# Editing a nanobody against prophage P2a protein 33

The target is prophage P2a protein 33 from Bacilli, possibly a single domain of it: MRAQKKPVVIEYEVFQDTVTCFNALQDKLRLDPLRVSYHDPDHPILKIETLEGTMTANIGDYIIKGVRGELYPCKPDIFKQTYDLLD

The starting nanobody, numbered sequentially rather than by an antibody scheme: EVQLVESGGGLVQAGGSLRLSCAASGFTVSDDNSGWYRQAPGKQRVVVASIYENGKTYYPDSVKGRFTISRDNAKNTVYLQMNSLKPEDTAVYYCAKASREYYNKFHWGQGTQVTVSS

A model of the two together, with the target as the first chain:
Amino acid sequence: MRAQKKPVVIEYEVFQDTVTCFNALQDKLRLDPLRVSYHDPDHPILKIETLEGTMTANIGDYIIKGVRGELYPCKPDIFKQTYDLLD
Amino acid sequence: EVQLVESGGGLVQAGGSLRLSCAASGFTVSDDNSGWYRQAPGKQRVVVASIYENGKTYYPDSVKGRFTISRDNAKNTVYLQMNSLKPEDTAVYYCAKASREYYNKFHWGQGTQVTVSS
Repeated sequence: MRAQKKPVVIEYEVFQDTVTCFNALQDKLRLDPLRVSYHDPDHPILKIETLEGTMTANIGDYIIKGVRGELYPCKPDIFKQTYDLLD
Repeated sequence: EVQLVESGGGLVQAGGSLRLSCAASGFTVSDDNSGWYRQAPGKQRVVVASIYENGKTYYPDSVKGRFTISRDNAKNTVYLQMNSLKPEDTAVYYCAKASREYYNKFHWGQGTQVTVSS
């Protein structure tokens, strides 16, 4: 049996180690920048609480806000395969 | 038991300064990320300063250059130095921590009121 997913528009930010990105995480996604880990200072990561557990985003990953407000990370190549940019 | 107790709030005139303290117990402040947040009446709680386990700091543009977060590991205390205060800084200020071991579990203090008069 086959099905096609209904089209939806999502919001996203690209994770970067910048004040501008941290502002966008808080203001646009309501994702607290305190969740960034600098345990490895050269490779900061962002921890995202999801229904499937805590997921990790690396620099350059897309942080997606779904239509129900759920947040999850997405690798750039997967994002390009699954989304068209509207802006 | 993890506890965070804020102090140092109060009434101050615009242009003045306050230093907030967050005494921590039940964990070591240098092991985790710590932050200061504020909530004004009718608004959402927002971060105003973060200090990370490696000592890096973050400030949103609204307070950058005026607020400074620091910690004293010997006293297990996190501070917020607030300078050049504006009436817009009036809020309840909260200390918080996020534990890496606990997958973003946050612990919050009780809050301390800061009121900036014109």

Every structure and every effect on binding described here comes from computation, with no experiment behind it.

## Round 1: Gly35→Phe/Tyr52→Ile

Gly35→Phe/Tyr52→Ile ranks far lower than the starting design, which remains the current lead. In the starting nanobody, Gly35 of CDR1 grazes target Leu34, while Tyr52 of CDR2 rests against target Leu34, Val36 and Tyr38 and hydrogen-bonds to the backbone of Pro33. The variant cannot be placed reliably on the target. Crowding at position 35 and loss of the ring at 52 are both plausible causes.

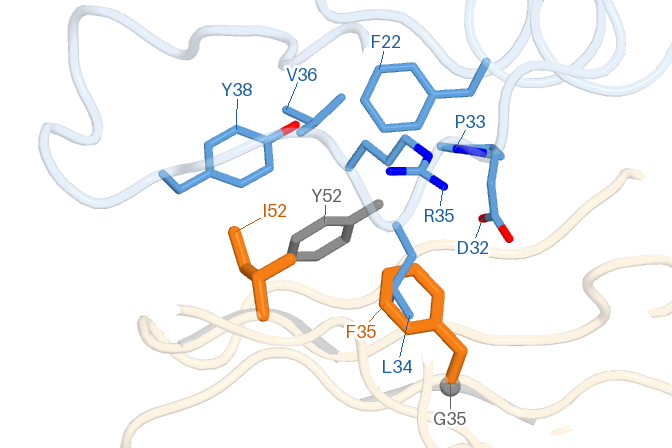
Gly35→Phe/Tyr52→Ile overlaid on the earlier pose near target Pro33, Leu34 and Tyr38, with old side chains gray, new ones orange and target residues blue. Throughout, dashed lines are the polar contacts of just the one model drawn; a bond that most other predictions lack is treated as absent in the text.

## Round 2: Phe106→Tyr

Phe106→Tyr is predicted to strengthen binding, and the variant becomes the current lead. In CDR3, Phe106 lies against target Asp32, Leu34 and Arg35. Tyrosine keeps the packing with Asp32 and Leu34 and adds a hydrogen bond to Asp32. A carboxylate is a good partner for a tyrosine hydroxyl, so the gain probably comes from adding that bond with little change in shape.

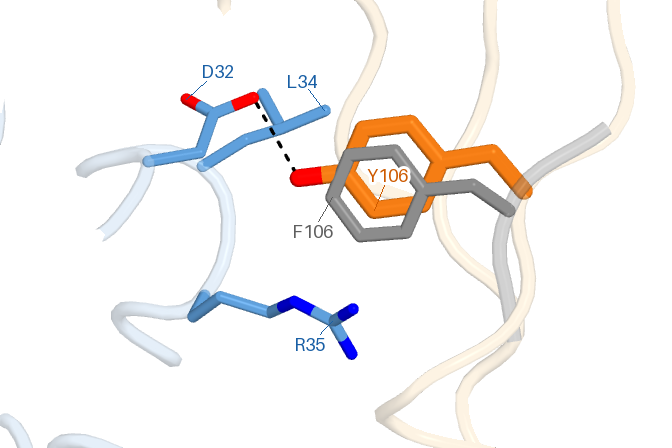
Phe106→Tyr beside target Asp32, Leu34 and Arg35.

## Round 3: Asn54→Asp/Tyr103→His

With Asn54→Asp/Tyr103→His, predicted affinity falls sharply, and the pair is dropped. In the current lead, Asn54 of CDR2 touches target Tyr38. Tyr103 of CDR3 leans on target Lys47 and Thr54, and its backbone hydrogen-bonds to Arg35. The edits introduce a negative charge and a smaller, more polar ring, but without a trustworthy model of the complex their effects cannot be separated.

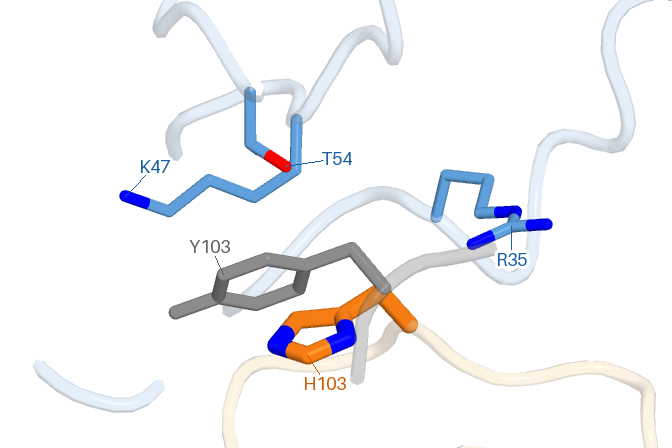
Tyr103→His overlaid on the earlier pose, with target Arg35, Lys47 and Thr54.

## Round 4: Tyr52→Ile/Tyr103→Asn

Tyr52→Ile/Tyr103→Asn scores far below the current lead and is set aside. The binder's Tyr52 spans target Phe22, Pro33, Leu34, Val36 and Tyr38, while its Tyr103 covers a separate patch at target Lys47 and Thr54. No dependable binding geometry emerges for the variant. Replacing both broad rings with smaller side chains may remove too much packing.

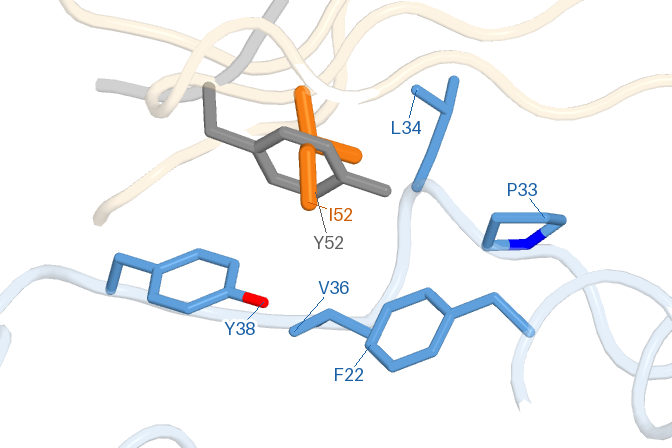
Tyr52→Ile among target Phe22, Pro33, Leu34, Val36 and Tyr38.

## Round 5: Tyr58→His

Tyr58→His is predicted to weaken binding greatly, so tyrosine stays. This CDR2 residue sits against Phe22 and Pro33, in helical parts of the target, and hydrogen-bonds to target Asn23. Histidine touches target Val19 and Phe22 but gives up both Pro33 and the hydrogen bond. Framework Val47 also loses contact with target Gln26. The shorter ring seems unable to reach the hydrophobic surface and the polar partner together.

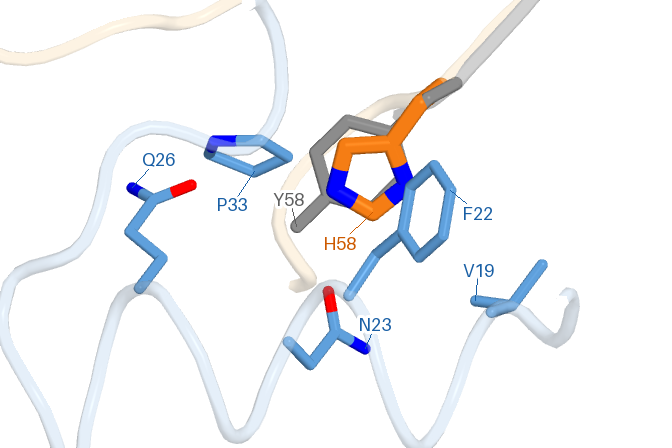
Tyr58→His with target Val19, Phe22, Asn23 and Pro33.

## Round 6: Glu53→Tyr/Tyr58→Phe

The pair Glu53→Tyr/Tyr58→Phe ranks much lower and is not kept. In CDR2, Tyr53 preserves the glutamate's packing and hydrogen bonds to the backbone at target Tyr38 and His39, but loses its bond to Ser37. Phe58 still meets target Phe22 and Pro33, yet has no hydroxyl for Asn23. That bond also disappears in round 5, which suggests it matters, although the edit at 53 may contribute.

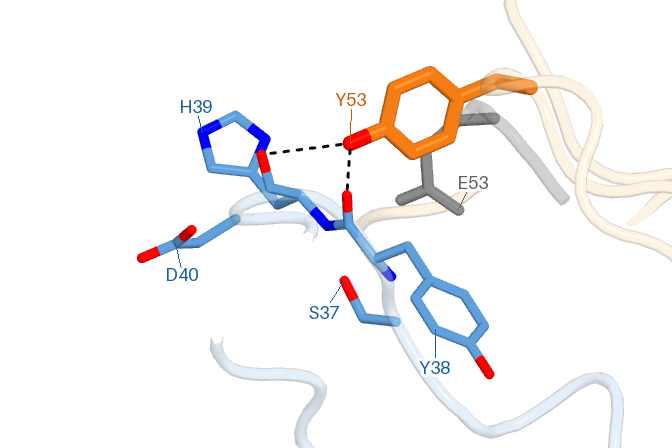
Glu53→Tyr alongside target Ser37, Tyr38, His39 and Asp40.

## Round 7: Ser50→Leu/Arg100→Ser

Ser50→Leu/Arg100→Ser leaves predicted affinity about the same, and the current lead stands. Ser50 in CDR2 only brushes target Leu34, whereas leucine settles against both Pro33 and Leu34. In CDR3, position 100 trades a glancing contact with target His39 for one with Lys47. The added packing brings no net benefit, perhaps because it is worth little or because the other edit offsets it.

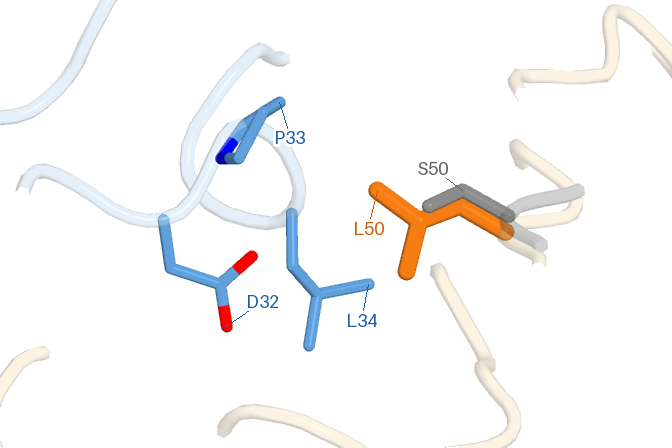
Ser50→Leu next to target Asp32, Pro33 and Leu34.

## Round 8: Tyr52→Asn/Tyr102→Lys

After Tyr52→Asn/Tyr102→Lys, predicted affinity falls steeply, and neither edit is retained. The variant's position on the target is uncertain, so only the old contacts offer clues. Tyr102 in CDR3 has no lasting contact with the target, while Tyr52 covers the largely hydrophobic patch around target Leu34. A small polar amide at 52 is therefore the likelier cause.

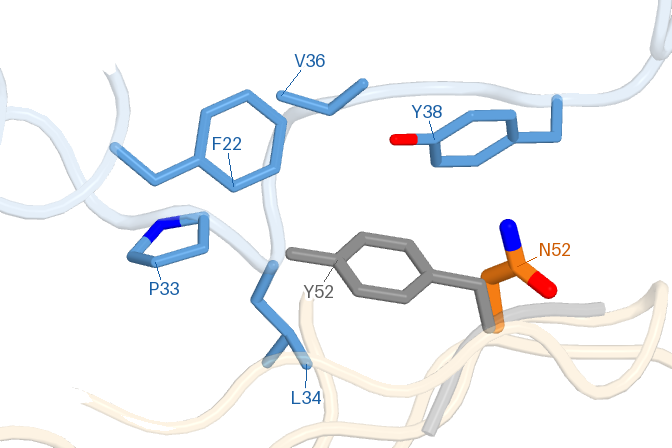
Tyr52→Asn facing target Phe22, Pro33, Leu34, Val36 and Tyr38.

## Round 9: Ser34→Ile/Asn104→Gln

Ser34→Ile/Asn104→Gln scores above the current lead, and both edits carry forward. The binder's residue 34, in CDR1, skims target Leu34 before and after, and residue 104, in CDR3, stays against target Glu49. These contacts do not explain the gain. Isoleucine might support the nanobody's own fold, or the longer glutamine might fit Glu49 more comfortably, but both ideas are conjecture.

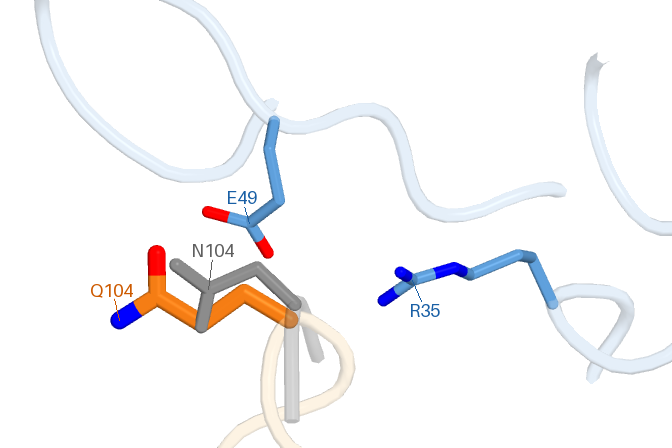
Asn104→Gln near target Arg35 and Glu49.

## Round 10: Asn33→Asp/Asn54→Ile

Asn33→Asp/Asn54→Ile ranks about level with the current lead and is not adopted. Asn33 in CDR1 hydrogen-bonds to the target backbone at Leu34 and Val36. Aspartate, which lacks the amide donor, keeps only the packing against Leu34. Ile54 touches target Tyr38 as asparagine does. The lost bonds apparently cost little, unless the isoleucine compensates for them.

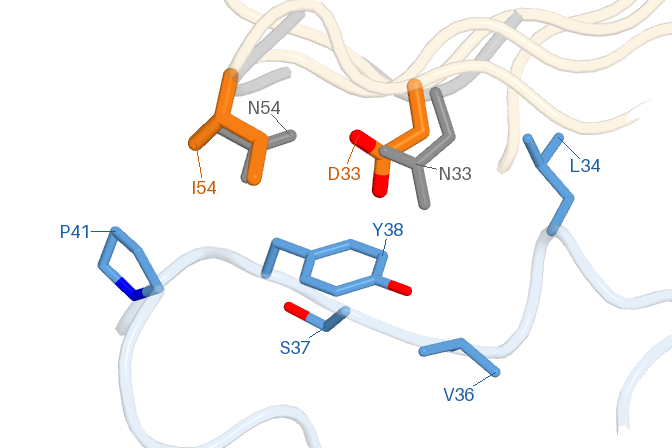
Asn33→Asp/Asn54→Ile with target Leu34, Val36 and Tyr38.

## Round 11: Tyr52→Phe/Asn54→Asp

Tyr52→Phe/Asn54→Asp is predicted to weaken binding substantially, leaving the current lead in place. Phe52 keeps much of the ring's packing and touches target Phe22, but loses Val36 and the hydrogen bond to the Pro33 backbone. Asp54 still lies against target Tyr38. Aspartate here also features in round 3, so one suspect is the cost of partly shielding its charge from water, though this pair alone cannot establish that.

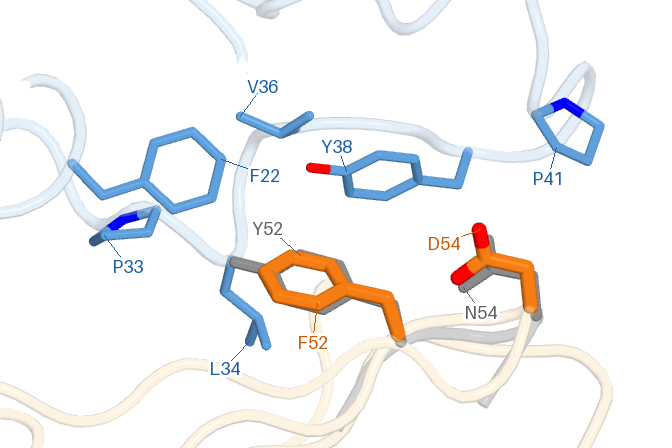
Tyr52→Phe/Asn54→Asp around target Phe22, Pro33, Leu34 and Tyr38.

## Round 12: Gly35→Leu

On its own, Gly35→Leu ranks far lower, and glycine is retained. The binder's Gly35 sits just within reach of target Leu34, and the leucine variant yields no convincing complex. Together with the phenylalanine variant in round 1, this suggests there is no room for a large side chain. Bulk could obstruct the target or disturb neighboring nanobody residues.

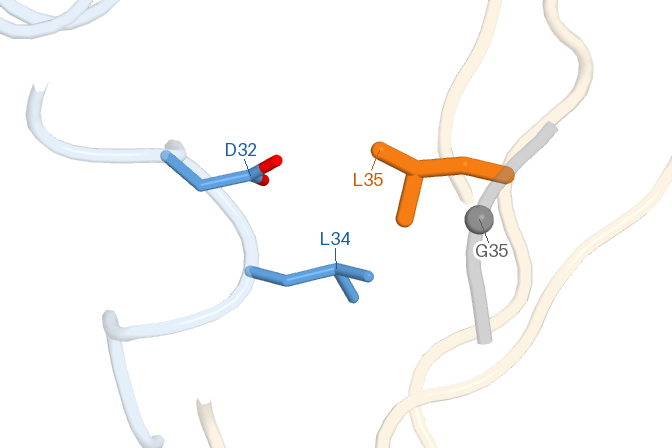
Gly35→Leu close to target Asp32 and Leu34.

## Round 13: Tyr52→Leu

Tyr52→Leu scores far below the current lead and is discarded. Leucine still touches target Leu34 and Tyr38, but loses Pro33, Val36 and the backbone hydrogen bond. The changes spread: binder Gln44 and Tyr58 lose their bonds to target Arg30 and Asn23, respectively, and binder Asp61 approaches the similarly charged target Asp27. Hydrophobicity alone appears insufficient at 52, where a broad, flat ring may help seat the whole nanobody.

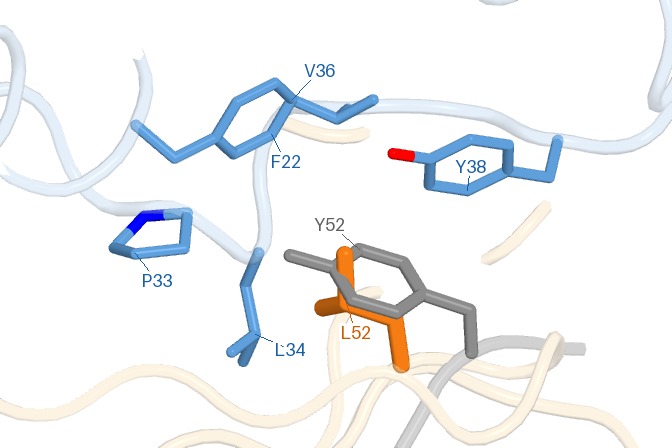
Tyr52→Leu amid target Phe22, Pro33, Leu34, Val36 and Tyr38.

## Round 14: Glu53→Met/Tyr106→Trp

With Glu53→Met/Tyr106→Trp, predicted affinity falls a long way, so the current lead is unchanged. Glu53 touches target Tyr38 and hydrogen-bonds to the His39 backbone, while methionine finds no consistent partner. Trp106 keeps the packing against target Asp32, Leu34 and Arg35, but forfeits the bond to Asp32 gained in round 2. Each edit removes a polar interaction, and either could account for the drop.

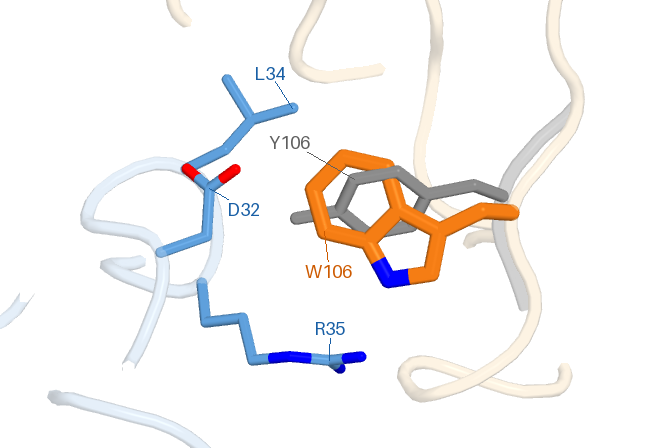
Tyr106→Trp beside target Asp32, Leu34 and Arg35.

## Round 15: Asn54→Gly/Ala98→Ile

Asn54→Gly/Ala98→Ile ranks higher and takes over as the current lead. Ala98 in CDR3 scarcely reaches target Leu34, whereas isoleucine presses against both Leu34 and Arg35, and binder Tyr106 cedes its own contact with Leu34. Gly54 gives up the contact with target Tyr38, while neighboring Glu53 now bonds to the side chain of target His39 instead of its backbone. Better hydrophobic filling at 98 is an appealing explanation, but glycine may also help by relaxing the CDR2 turn.

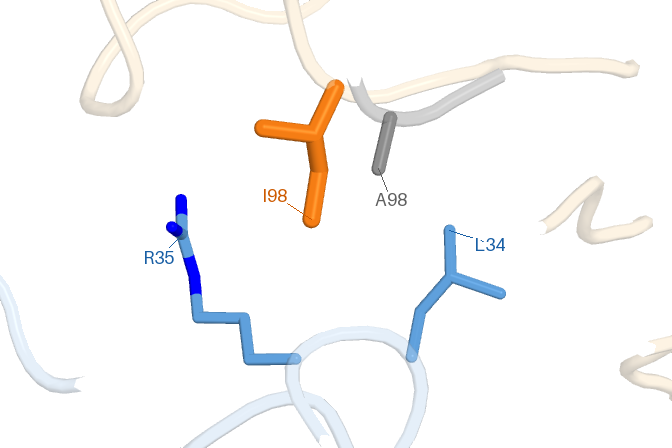
Ala98→Ile with target Leu34 and Arg35.

## Round 16: Lys56→Arg/Tyr103→Phe

Lys56→Arg/Tyr103→Phe makes little difference to predicted binding and is not carried forward. In CDR2, arginine preserves the lysine's salt bridge with target Asp17 and its packing against Tyr38, though the hydrogen bond to Tyr38 goes. Phe103 keeps its backbone bond to target Arg35 and its contacts with Glu49 and Thr54, and also touches Lys47. A positive charge at 56 and a similar ring at 103 seem to be enough.

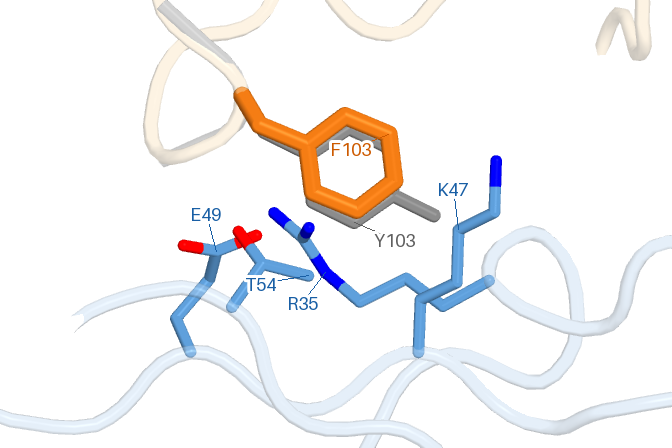
Tyr103→Phe among target Arg35, Lys47, Glu49 and Thr54.

## Round 17: Tyr52→Asn/Tyr103→Arg

Tyr52→Asn/Tyr103→Arg is predicted to weaken binding severely, and both tyrosines stay. Asn52 hydrogen-bonds to the backbone of target Val36 and touches Tyr38, but abandons Phe22, Pro33 and Leu34. Arg103 retains the backbone bond to target Arg35 and the contact with Glu49, yet brings a positive charge close to Lys47. Lost packing and charge repulsion may both play a part.

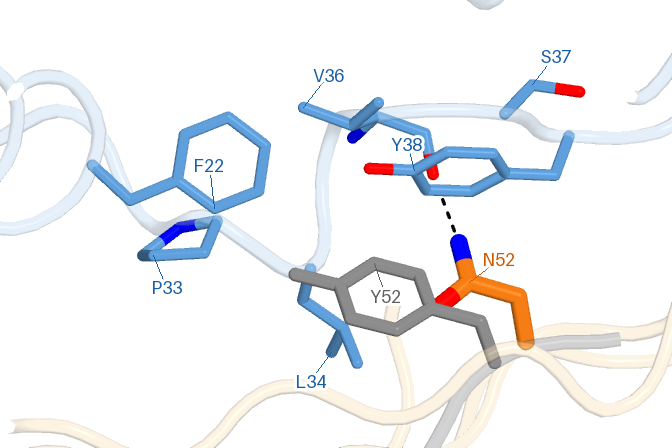
Tyr52→Asn near target Phe22, Pro33, Leu34, Val36 and Tyr38.

## Round 18: Tyr52→Phe/Lys56→Arg

Tyr52→Phe/Lys56→Arg scores roughly even with the current lead, which is kept. Phe52 loses the hydrogen bond to the target backbone but still covers Phe22, Pro33, Leu34, Val36 and Tyr38. Arg56 again holds the salt bridge to target Asp17. This suggests that the ring at 52 matters more than its hydroxyl. It also points toward Asp54 as the main problem in round 11, although the surrounding design has changed since then.

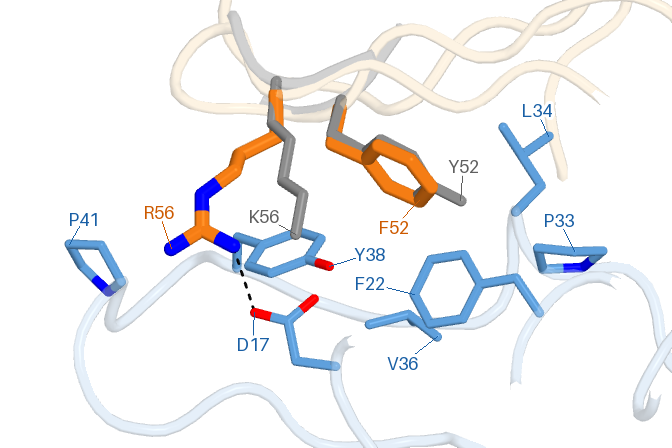
Tyr52→Phe/Lys56→Arg with target Asp17, Phe22, Pro33, Leu34 and Tyr38.

## What this target wants from a binder

The best design overall comes from round 15. It carries Ser34→Ile/Asn54→Gly/Ala98→Ile/Asn104→Gln/Phe106→Tyr, ranks far higher than the start and has a confidently modelled interface.

Its sequence is: EVQLVESGGGLVQAGGSLRLSCAASGFTVSDDNIGWYRQAPGKQRVVVASIYEGGKTYYPDSVKGRFTISRDNAKNTVYLQMNSLKPEDTAVYYCAKISREYYQKYHWGQGTQVTVSS

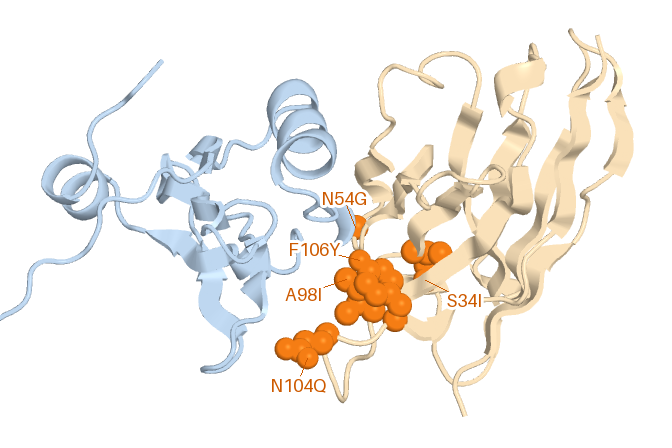
The whole final complex, with the target pale blue, the binder pale orange and side chains that differ from the start as orange spheres.

The predictions favor aromatic coverage of the target surface formed by Phe22, Pro33, Leu34, Val36 and Tyr38. Binder position 52 needs a broad ring, either tyrosine or, in at least one setting, phenylalanine. Tyrosine is preferred at 58 and 106, where it combines packing with hydrogen bonds to target Asn23 and Asp32, respectively. Single edits support the importance of all three positions.

Around that core, the higher-ranking designs keep a positive side chain at 56 for target Asp17, Glu53 beside target His39, and tyrosine or phenylalanine at 103. Framework Tyr37 and Gln44 bond to target Asp32 and Arg30, though neither is varied here. Ile98 with Gly54, and Ile34 with Gln104, are favored as pairs, with individual contributions unresolved.

The predictions argue most directly against bulk at binder position 35, a nonaromatic residue at 52 and histidine at 58. On the weaker evidence of paired edits, they also disfavor aspartate at 54, a positive charge at 103 next to target Lys47, and ring swaps at 58 or 106 that preserve packing but sacrifice the hydrogen bond.